The target was an ABC-type transport auxiliary lipoprotein component domain-containing protein from Enterovibrio: MIMKRTLAGLGFTAALVVLSGCSAQTERKVSYYQFDIVAEDKIVTTPASKPQLIIENVDMYSGLNEPGMVQRVDSYRARAATWHQWAILPADMLESATANLLSQQLSGWLVLIEKDGDIPQSEPAEKASYAVRIFVERFNGGLNGDAEVVGSWSLYDADQQLVIKNTFNKSVPLEQNGYVGLTQSLQAAWVEVSEDIARYVQTH

The starting binder was a 72-residue minibinder: SEENQKKMEEAIALLIPKLISDIPSILAKAEEASRSPSGQSPEELIQETKKEINRAVHQFWFDLQDVQSEYQ

Here is the predicted structure of the unmutated complex.
């Protein structure tokens, strides 16, 4: 009378699932994504008289600064994709994108990234310099067919005193389906954040 | 790879009923709201309904891509 087929089947099935899981993981393909924002051909013109804008950092909540592209599931939950990953960790990608965008948007400024160690020291004391720090709270597919980019940027003067802190809450509809569309709309949202920063810097 | 193809097709088949059930639910909600004399304007109701349908369609495409990647 026989549960032994059931018990043997369960044990055999469990063993097969374990073996299949290991093999399946080694054969899966990951798609890599990044922004399509590149440095323009650099004009080698010296920055002797230009004020400097230093990008000190782009920080994010640790769950956002991971390879898997993030989508919100509901008000409180988000999911990172297993097979659709950023080619560059988001904080690093956004830092590079910010430098490239602001260099284009602020033609009268020399835009530098602090991490690169290229910041001149001796002459800038007489020139206006700003430093920007950015913190990202959301960087994900939203609940309404959109890309969400939420956070704040802070601008500091040459004496490292806070000049202004602004928040951003960008929602950009996806124009294509899937992770390509999410990448495109996240990029468009970040262009808007960069434009907000540039606009403030240009008028102050 | 024949086994993976079949598993993928079965997983995709589960996504279709989910989308099919979401659309009528969204439309039923919009119809109920349209009967409220003090509710949203017709224009606001149409725009809200379009957003909900867009969300359901986008979620289907994300789920589809996740399934296709999982079973390659």
């Amino acid at each position: 009378m026989i549960m032994k087929r059931t018990l043997a089947g369960l044990g055999f099935t469990a063993a097969l699932v374990v073996l299949s899981g290991c093999s399946a993981q080694t054969e899966r393909k990951v798609s890599y994504y990044q922004f399509d924002i590149v440095a323009e051909d650099k004009i080698v013109t010296t920055p002797a008289s230009k004020p400097q804008l230093i990008i000190e950092n782009v920080d994010m909540y640790s769950g956002l600064n991971e390879p898997g592209m993030v989508q919100r599931v509901d008000s409180y939950r988000a999911r990172a994709a297993t097979w659709h990953q950023w080619a560059i960790l988001p904080a690093d990608m956004l830092e590079s994108a910010t430098a490239n965008l602001l260099s284009q948007q602020l033609s009268g400024w020399l835009v530098l990234i602090e991490k690169d160690g290229d910041i001149p020291q001796s002459e800038p004391a007489e020139k206006a310099s700003y430093a920007v720090r950015i913190f990202v709270e959301r960087f994900n597919g939203g609940l309404n067919g959109d890309a969400e980019v939420v956070g704040s940027w802070s601008l500091y003067d040459a004496d490292q005193q806070l000049v202004i802190k602004n928040t951003f809450n960008k929602s950009v509809p996806l124009e294509q389906n899937g992770y390509v569309g999410l990448t495109q709309s996240l990029q468009a949202a970040w262009v808007e954040v960069s434009e907000d920063i540039a606009r403030y810097v240009q008028t102050h | 790879s024949e086994e993976n193809q079949k598993k993928m097709e079965e997983a995709i088949a589960l996504l279709i009923p989910k989308l099919i059930s979401d659309i009528p639910s969204i439309l039923a909600k919009a119809e109920e709201a349209s009967r409220s004399p003090s509710g949203q304007s017709p224009e606001e109701l149409i725009q809200e309904t379009k957003k909900e349908i867009n969300r359901a369609v986008h979620q289907f495409w994300f789920d589809l891509q996740d399934v296709q990647s999982e079973y390659q």

The site on the target combined a helix running through L7 to C22, strand residues such as Q71, V73, R79 and H84, loops bearing W83, L143 and N144, and the stretch from L174 to L182. All structures were predictions, and every effect described was computed from the modelled interface rather than measured.

The starting binder served as the first reference, but it could not be placed reliably on the target, so its residues had no assignable contacts. The first candidate carried H58F, F62K and D66I in the binder's second helix. It ranked worse and also lacked a dependable pose.

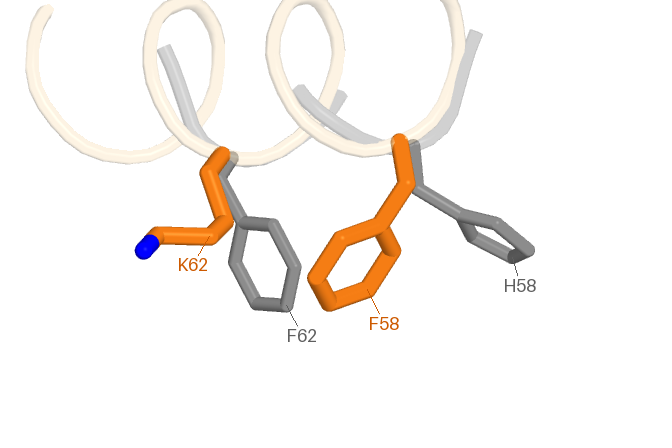
H58F and F62K, with old side chains gray and new ones orange; target residues, blue in the close-ups, are too distant to appear here. Dashes in these pictures mark polar contacts in a single prediction; a bond that most other predictions lack is treated as absent in the text.

The next candidate combined R55P, Q59H, D66E and S69K in the same helix. Its rank was about unchanged, and its placement remained uncertain.

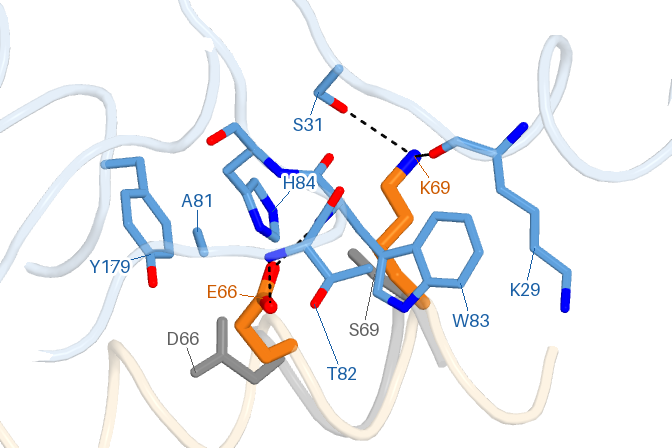
D66E and S69K with target W83, H84 and Y179.

D63Y and S69A exchanged an acid for an aromatic ring and removed a hydroxyl. This was a poorer predicted binder, with no reliable contacts to explain why.

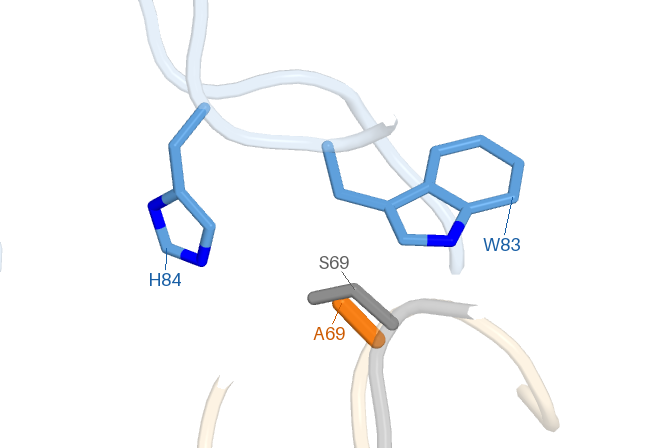
S69A with target W83 and H84.

H58T, D66N and E70V were tried with Q72W at the binder's tail. The candidate ranked worse and found no settled position.

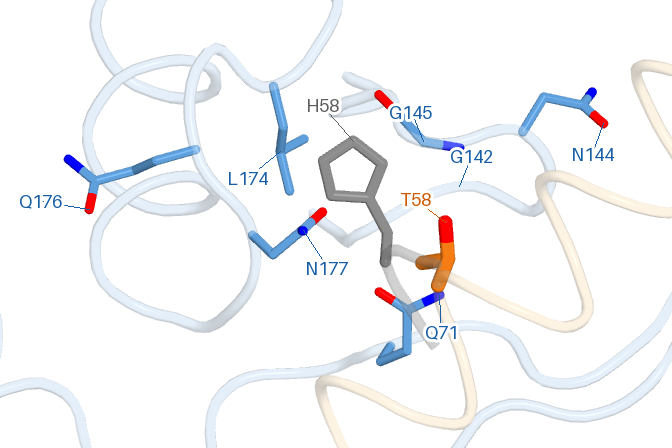
H58T with target N144, G145, L174 and N177.

D63E lengthened an acid while Q65P put proline into the helix. Predicted binding was weaker. Proline may have strained the helix, though no trustworthy pose supported that reading.

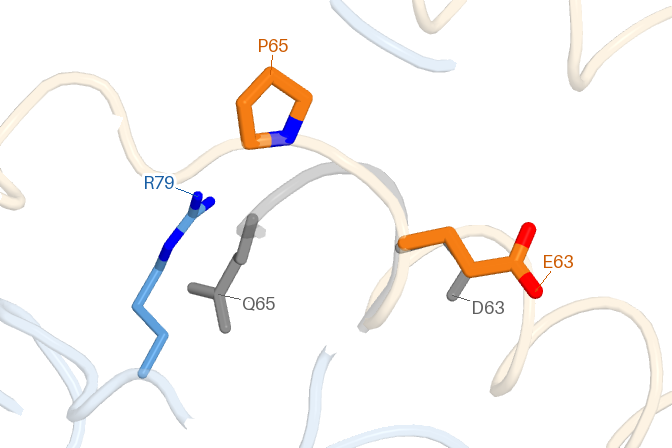
D63E and Q65P with target R79.

R55Q, W61Q and E70K removed a positive charge, removed a large ring and reversed a negative charge. The candidate ranked worse, again without a clear placement, so the starting sequence remained the reference.

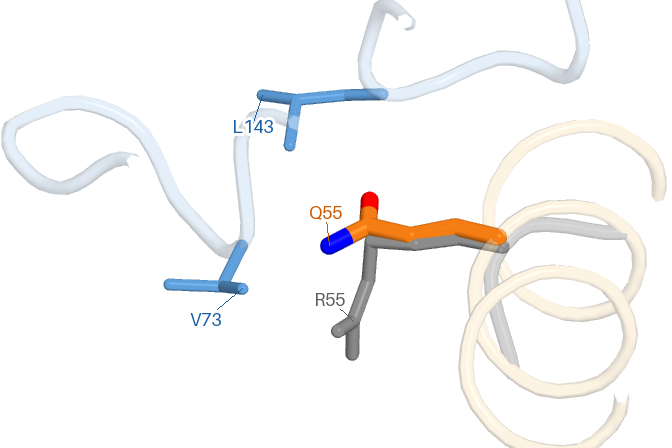
R55Q with target V73 and L143.

Q65E was then paired with E70K. This candidate was predicted to bind more tightly, took a well-defined pose and became the reference. Binder E65 lay against target G178 and Y179, with hydrogen bonds to the Y179 backbone and, through its own backbone, to H84. Binder K70 rested on target W83. A carboxylate is a good acceptor for backbone amides, and lysine suits an aromatic face, so either could have helped. E70K had not been enough in the preceding combination.

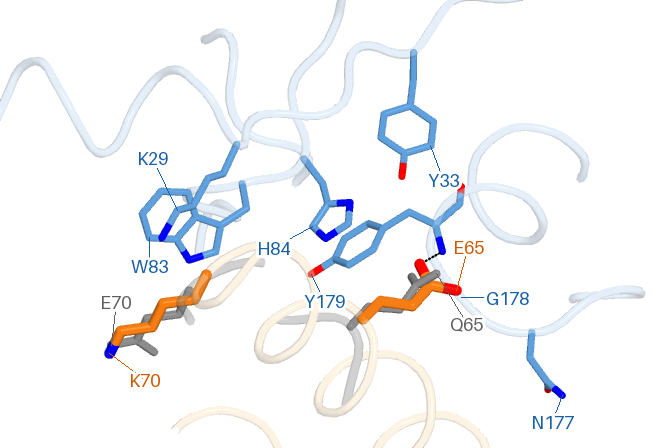
Q65E and E70K with target W83, H84, G178 and Y179.

R55V, F62Y and D66Y altered three contacting residues. R55 had touched target L143 and hydrogen-bonded to its backbone, F62 had nestled among target Q71, L174, G178, Y179 and L182, and D66 had hydrogen-bonded to target Y179. The candidate ranked far worse, and the pose dissolved. Lost hydrogen bonds or crowding by the tyrosines could have been responsible.

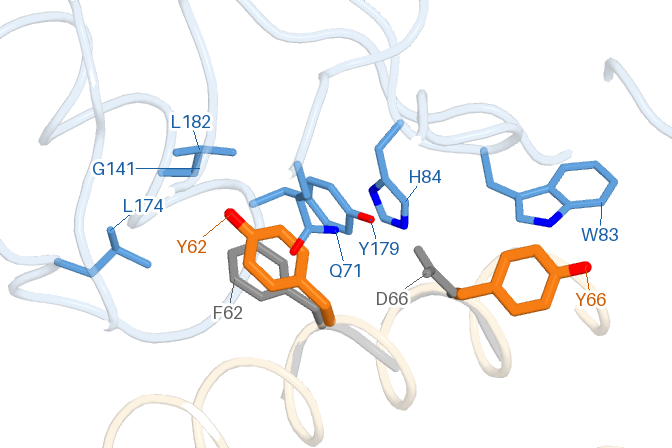
F62Y and D66Y with target Q71, H84, Y179 and L182.

Q59R, S69A and K70R came next. Q59 had only grazed target Q71 and R79, whereas S69 and K70 had both leaned on target W83, with S69 also hydrogen-bonded to H84. Predicted binding was much weaker, with no reliable pose. Alanine could not keep serine's side-chain bond, and R59 may have been repelled by target R79.

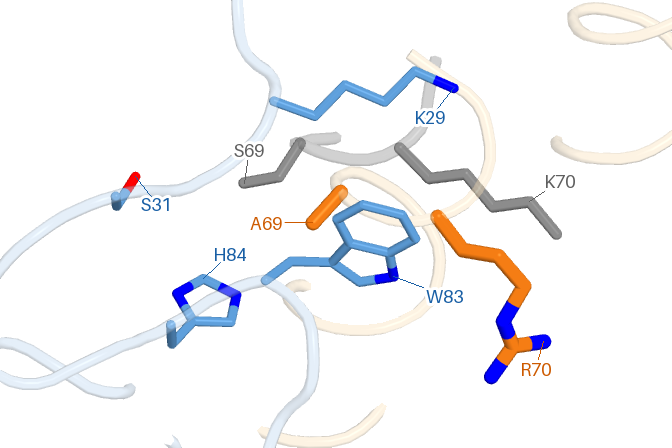
S69A and K70R with target W83 and H84.

H58Q, F62L and D66N changed the middle of the binding face. H58 had covered target G145 and L174 and hydrogen-bonded to N177, while F62 and D66 had both met target Y179. The result was a much poorer predicted binder of uncertain placement. Removing two rings and a charge together may have cost too much complementarity.

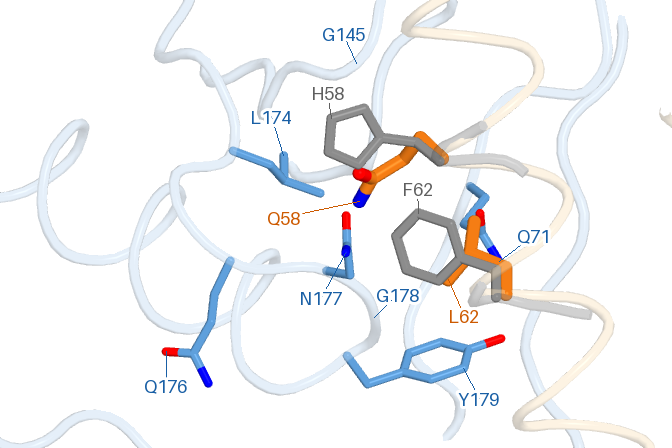
H58Q and F62L with target G145, L174, N177 and Y179.

E65D, S69H and Q72L affected the glutamate bonded to the target's Y179 backbone, the serine bonded to target H84, and a tail residue that brushed target K29. The candidate ranked far worse and lost its defined position. Aspartate may have been too short to reach the backbone, or histidine too bulky beside target W83.

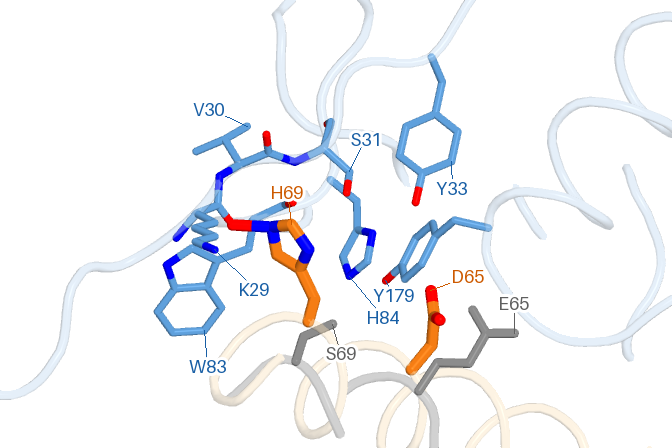
E65D and S69H with target W83, H84 and Y179.

F62Q and Q72M replaced the ring beside target Y179 and L182 and the lightly engaged tail residue. This candidate was predicted to bind much more weakly and could not be placed with confidence. Since Q72 had contributed little contact, a polar amide in the largely nonpolar pocket was the likelier cause.

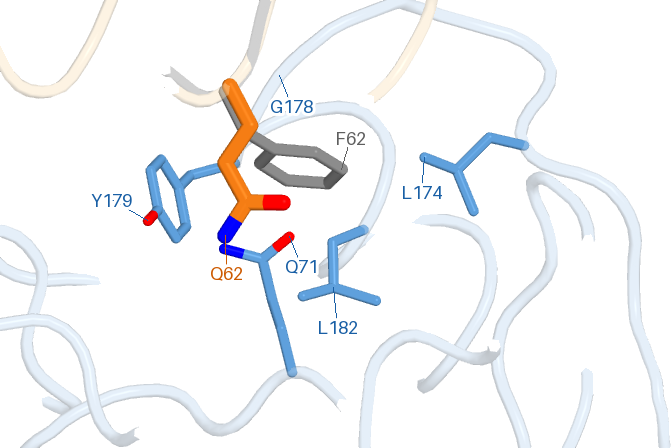
F62Q with target Q71, L174, Y179 and L182.

R55F, F62Y and Q72S revisited the arginine on target L143, the pocket ring and the tail. The candidate ranked far better and became the reference. F55 gave up the backbone hydrogen bond but spanned target V73 and L143, a hydrophobic pair well suited to a phenyl ring. Y62 kept the pocket contacts except L174, S72 still skimmed target K29, and binder K51 now reached target N144. The added nonpolar contact at 55 plausibly helped, though it was not isolated. The earlier setback involving F62Y now pointed toward R55V or D66Y.

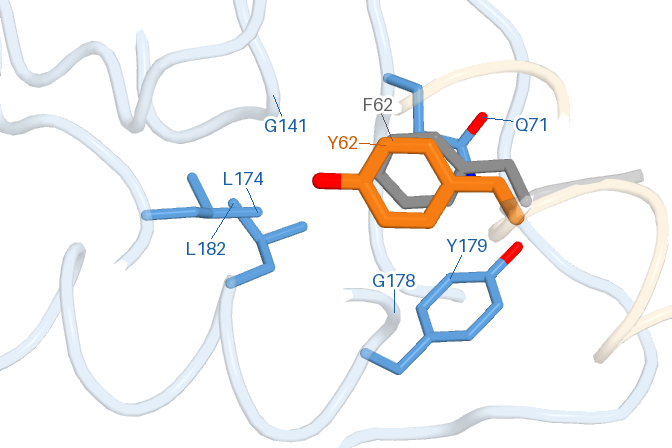
F62Y with target Q71, G178, Y179 and L182.

K51V, N54E, W61Q and E65K followed. K51 had touched target N144, N54 had hydrogen-bonded to the backbone of target N144 and G145, W61 had covered target N177, and E65 had held the target's Y179 backbone. Predicted binding fell sharply, leaving no dependable pose. Lysine could not accept a hydrogen bond as glutamate can, but any of the four mutations might have mattered.

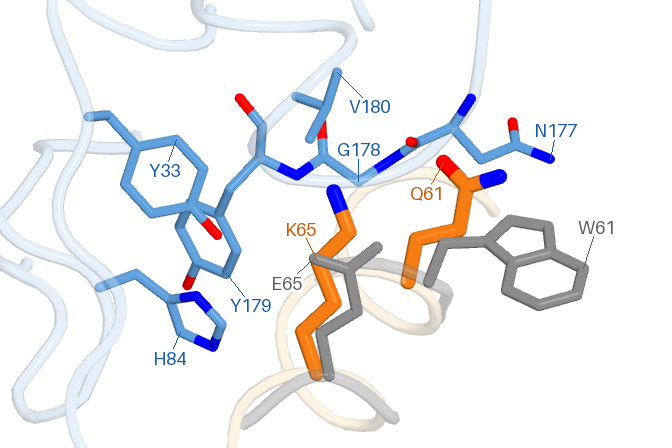
W61Q and E65K with target H84, N177, G178 and Y179.

Y62F and E65T changed two residues lying against target G178 and Y179. This was a far poorer predicted binder, and its placement became unclear. Phenylalanine had occupied that pocket in an earlier reference, so suspicion fell mainly on the short, uncharged threonine.

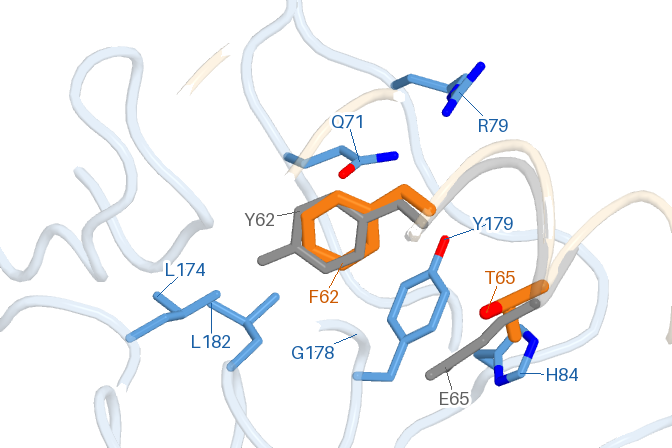
Y62F and E65T with target Q71, H84, G178 and Y179.

I53L and Q68K, at positions without lasting target contacts, accompanied H58S, which removed the ring over target G145 and L174. The candidate ranked about the same and was not carried forward. L53 and K68 stayed uninvolved, and S58 made only glancing contact with G145. The histidine therefore seemed dispensable in this setting.

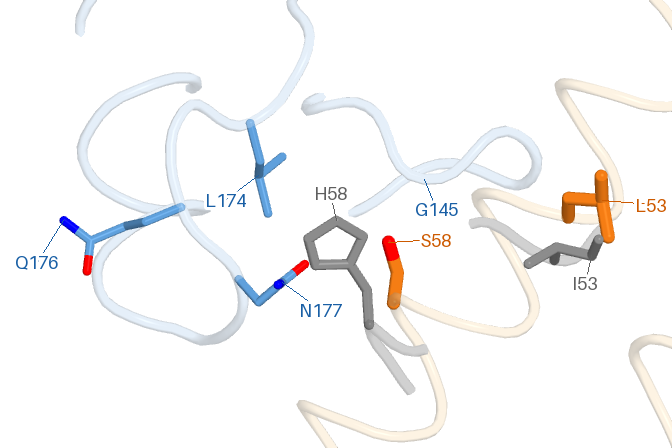
H58S and I53L with target G145, L174 and N177.

K51N, V57I, D63Y and S72A were introduced together. K51 had touched target N144, V57 had no persistent partner, D63 had formed a salt bridge with target R79, and S72 had brushed target K29. The candidate was predicted to bind more tightly and became the reference. N51 stayed on N144, I57 remained out of contact, and A72 lightly touched target T26, E27 and R28. Y63 lay against R79, which formed a salt bridge with binder D66. The arginine may thus have enjoyed both an aromatic and an acidic partner, although no mutation could be credited alone, and D63Y had appeared in a poorer candidate before any pose was established.

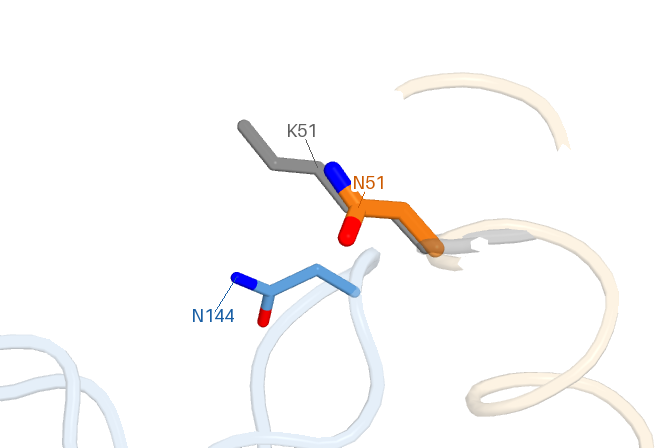
K51N with target N144.

This was the best design overall, ranking far better than the start and having a confidently predicted interface. It retained K51N, R55F, V57I, F62Y, D63Y, Q65E, E70K and Q72A.

Its sequence was: SEENQKKMEEAIALLIPKLISDIPSILAKAEEASRSPSGQSPEELIQETKNEINFAIHQFWYYLEDVQSKYA

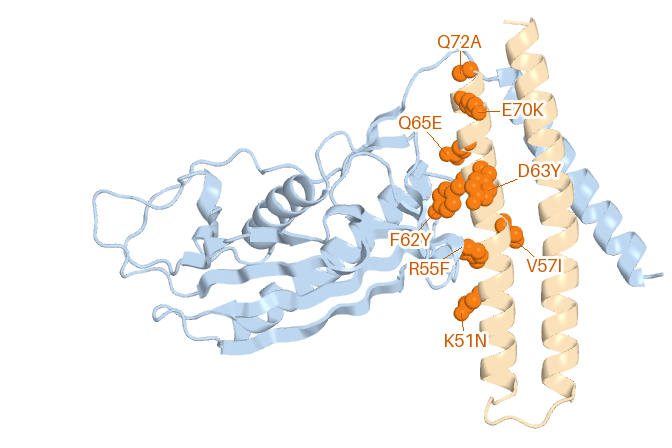
The final complex, with the target pale blue, the binder pale orange and side chains differing from the start as orange spheres.

The predictions favored a binder whose second helix offered an aromatic ring at 62 to the pocket around target Y179 and L182, with glutamate at 65 reaching the Y179 backbone. Around this center, the best design placed F55 on target V73 and L143, N54 against the N144 backbone, W61 on N177, and Y63 and D66 at R79. A small hydroxyl at 69 bonded to target H84, and lysine at 70 rested on W83. Binder M8, I12, I16, I20, P24 and L64 supplied nonpolar contacts to the target's L7 to C22 helix, but were never varied.

Once a pose existed, the predictions disfavored every candidate that removed the ring at 62, shortened or reversed the acid at 65, or replaced D66 or S69, while positions 53, 58 and 68 appeared more forgiving. Because every candidate carried several mutations, these preferences applied more firmly to combinations than to single residues.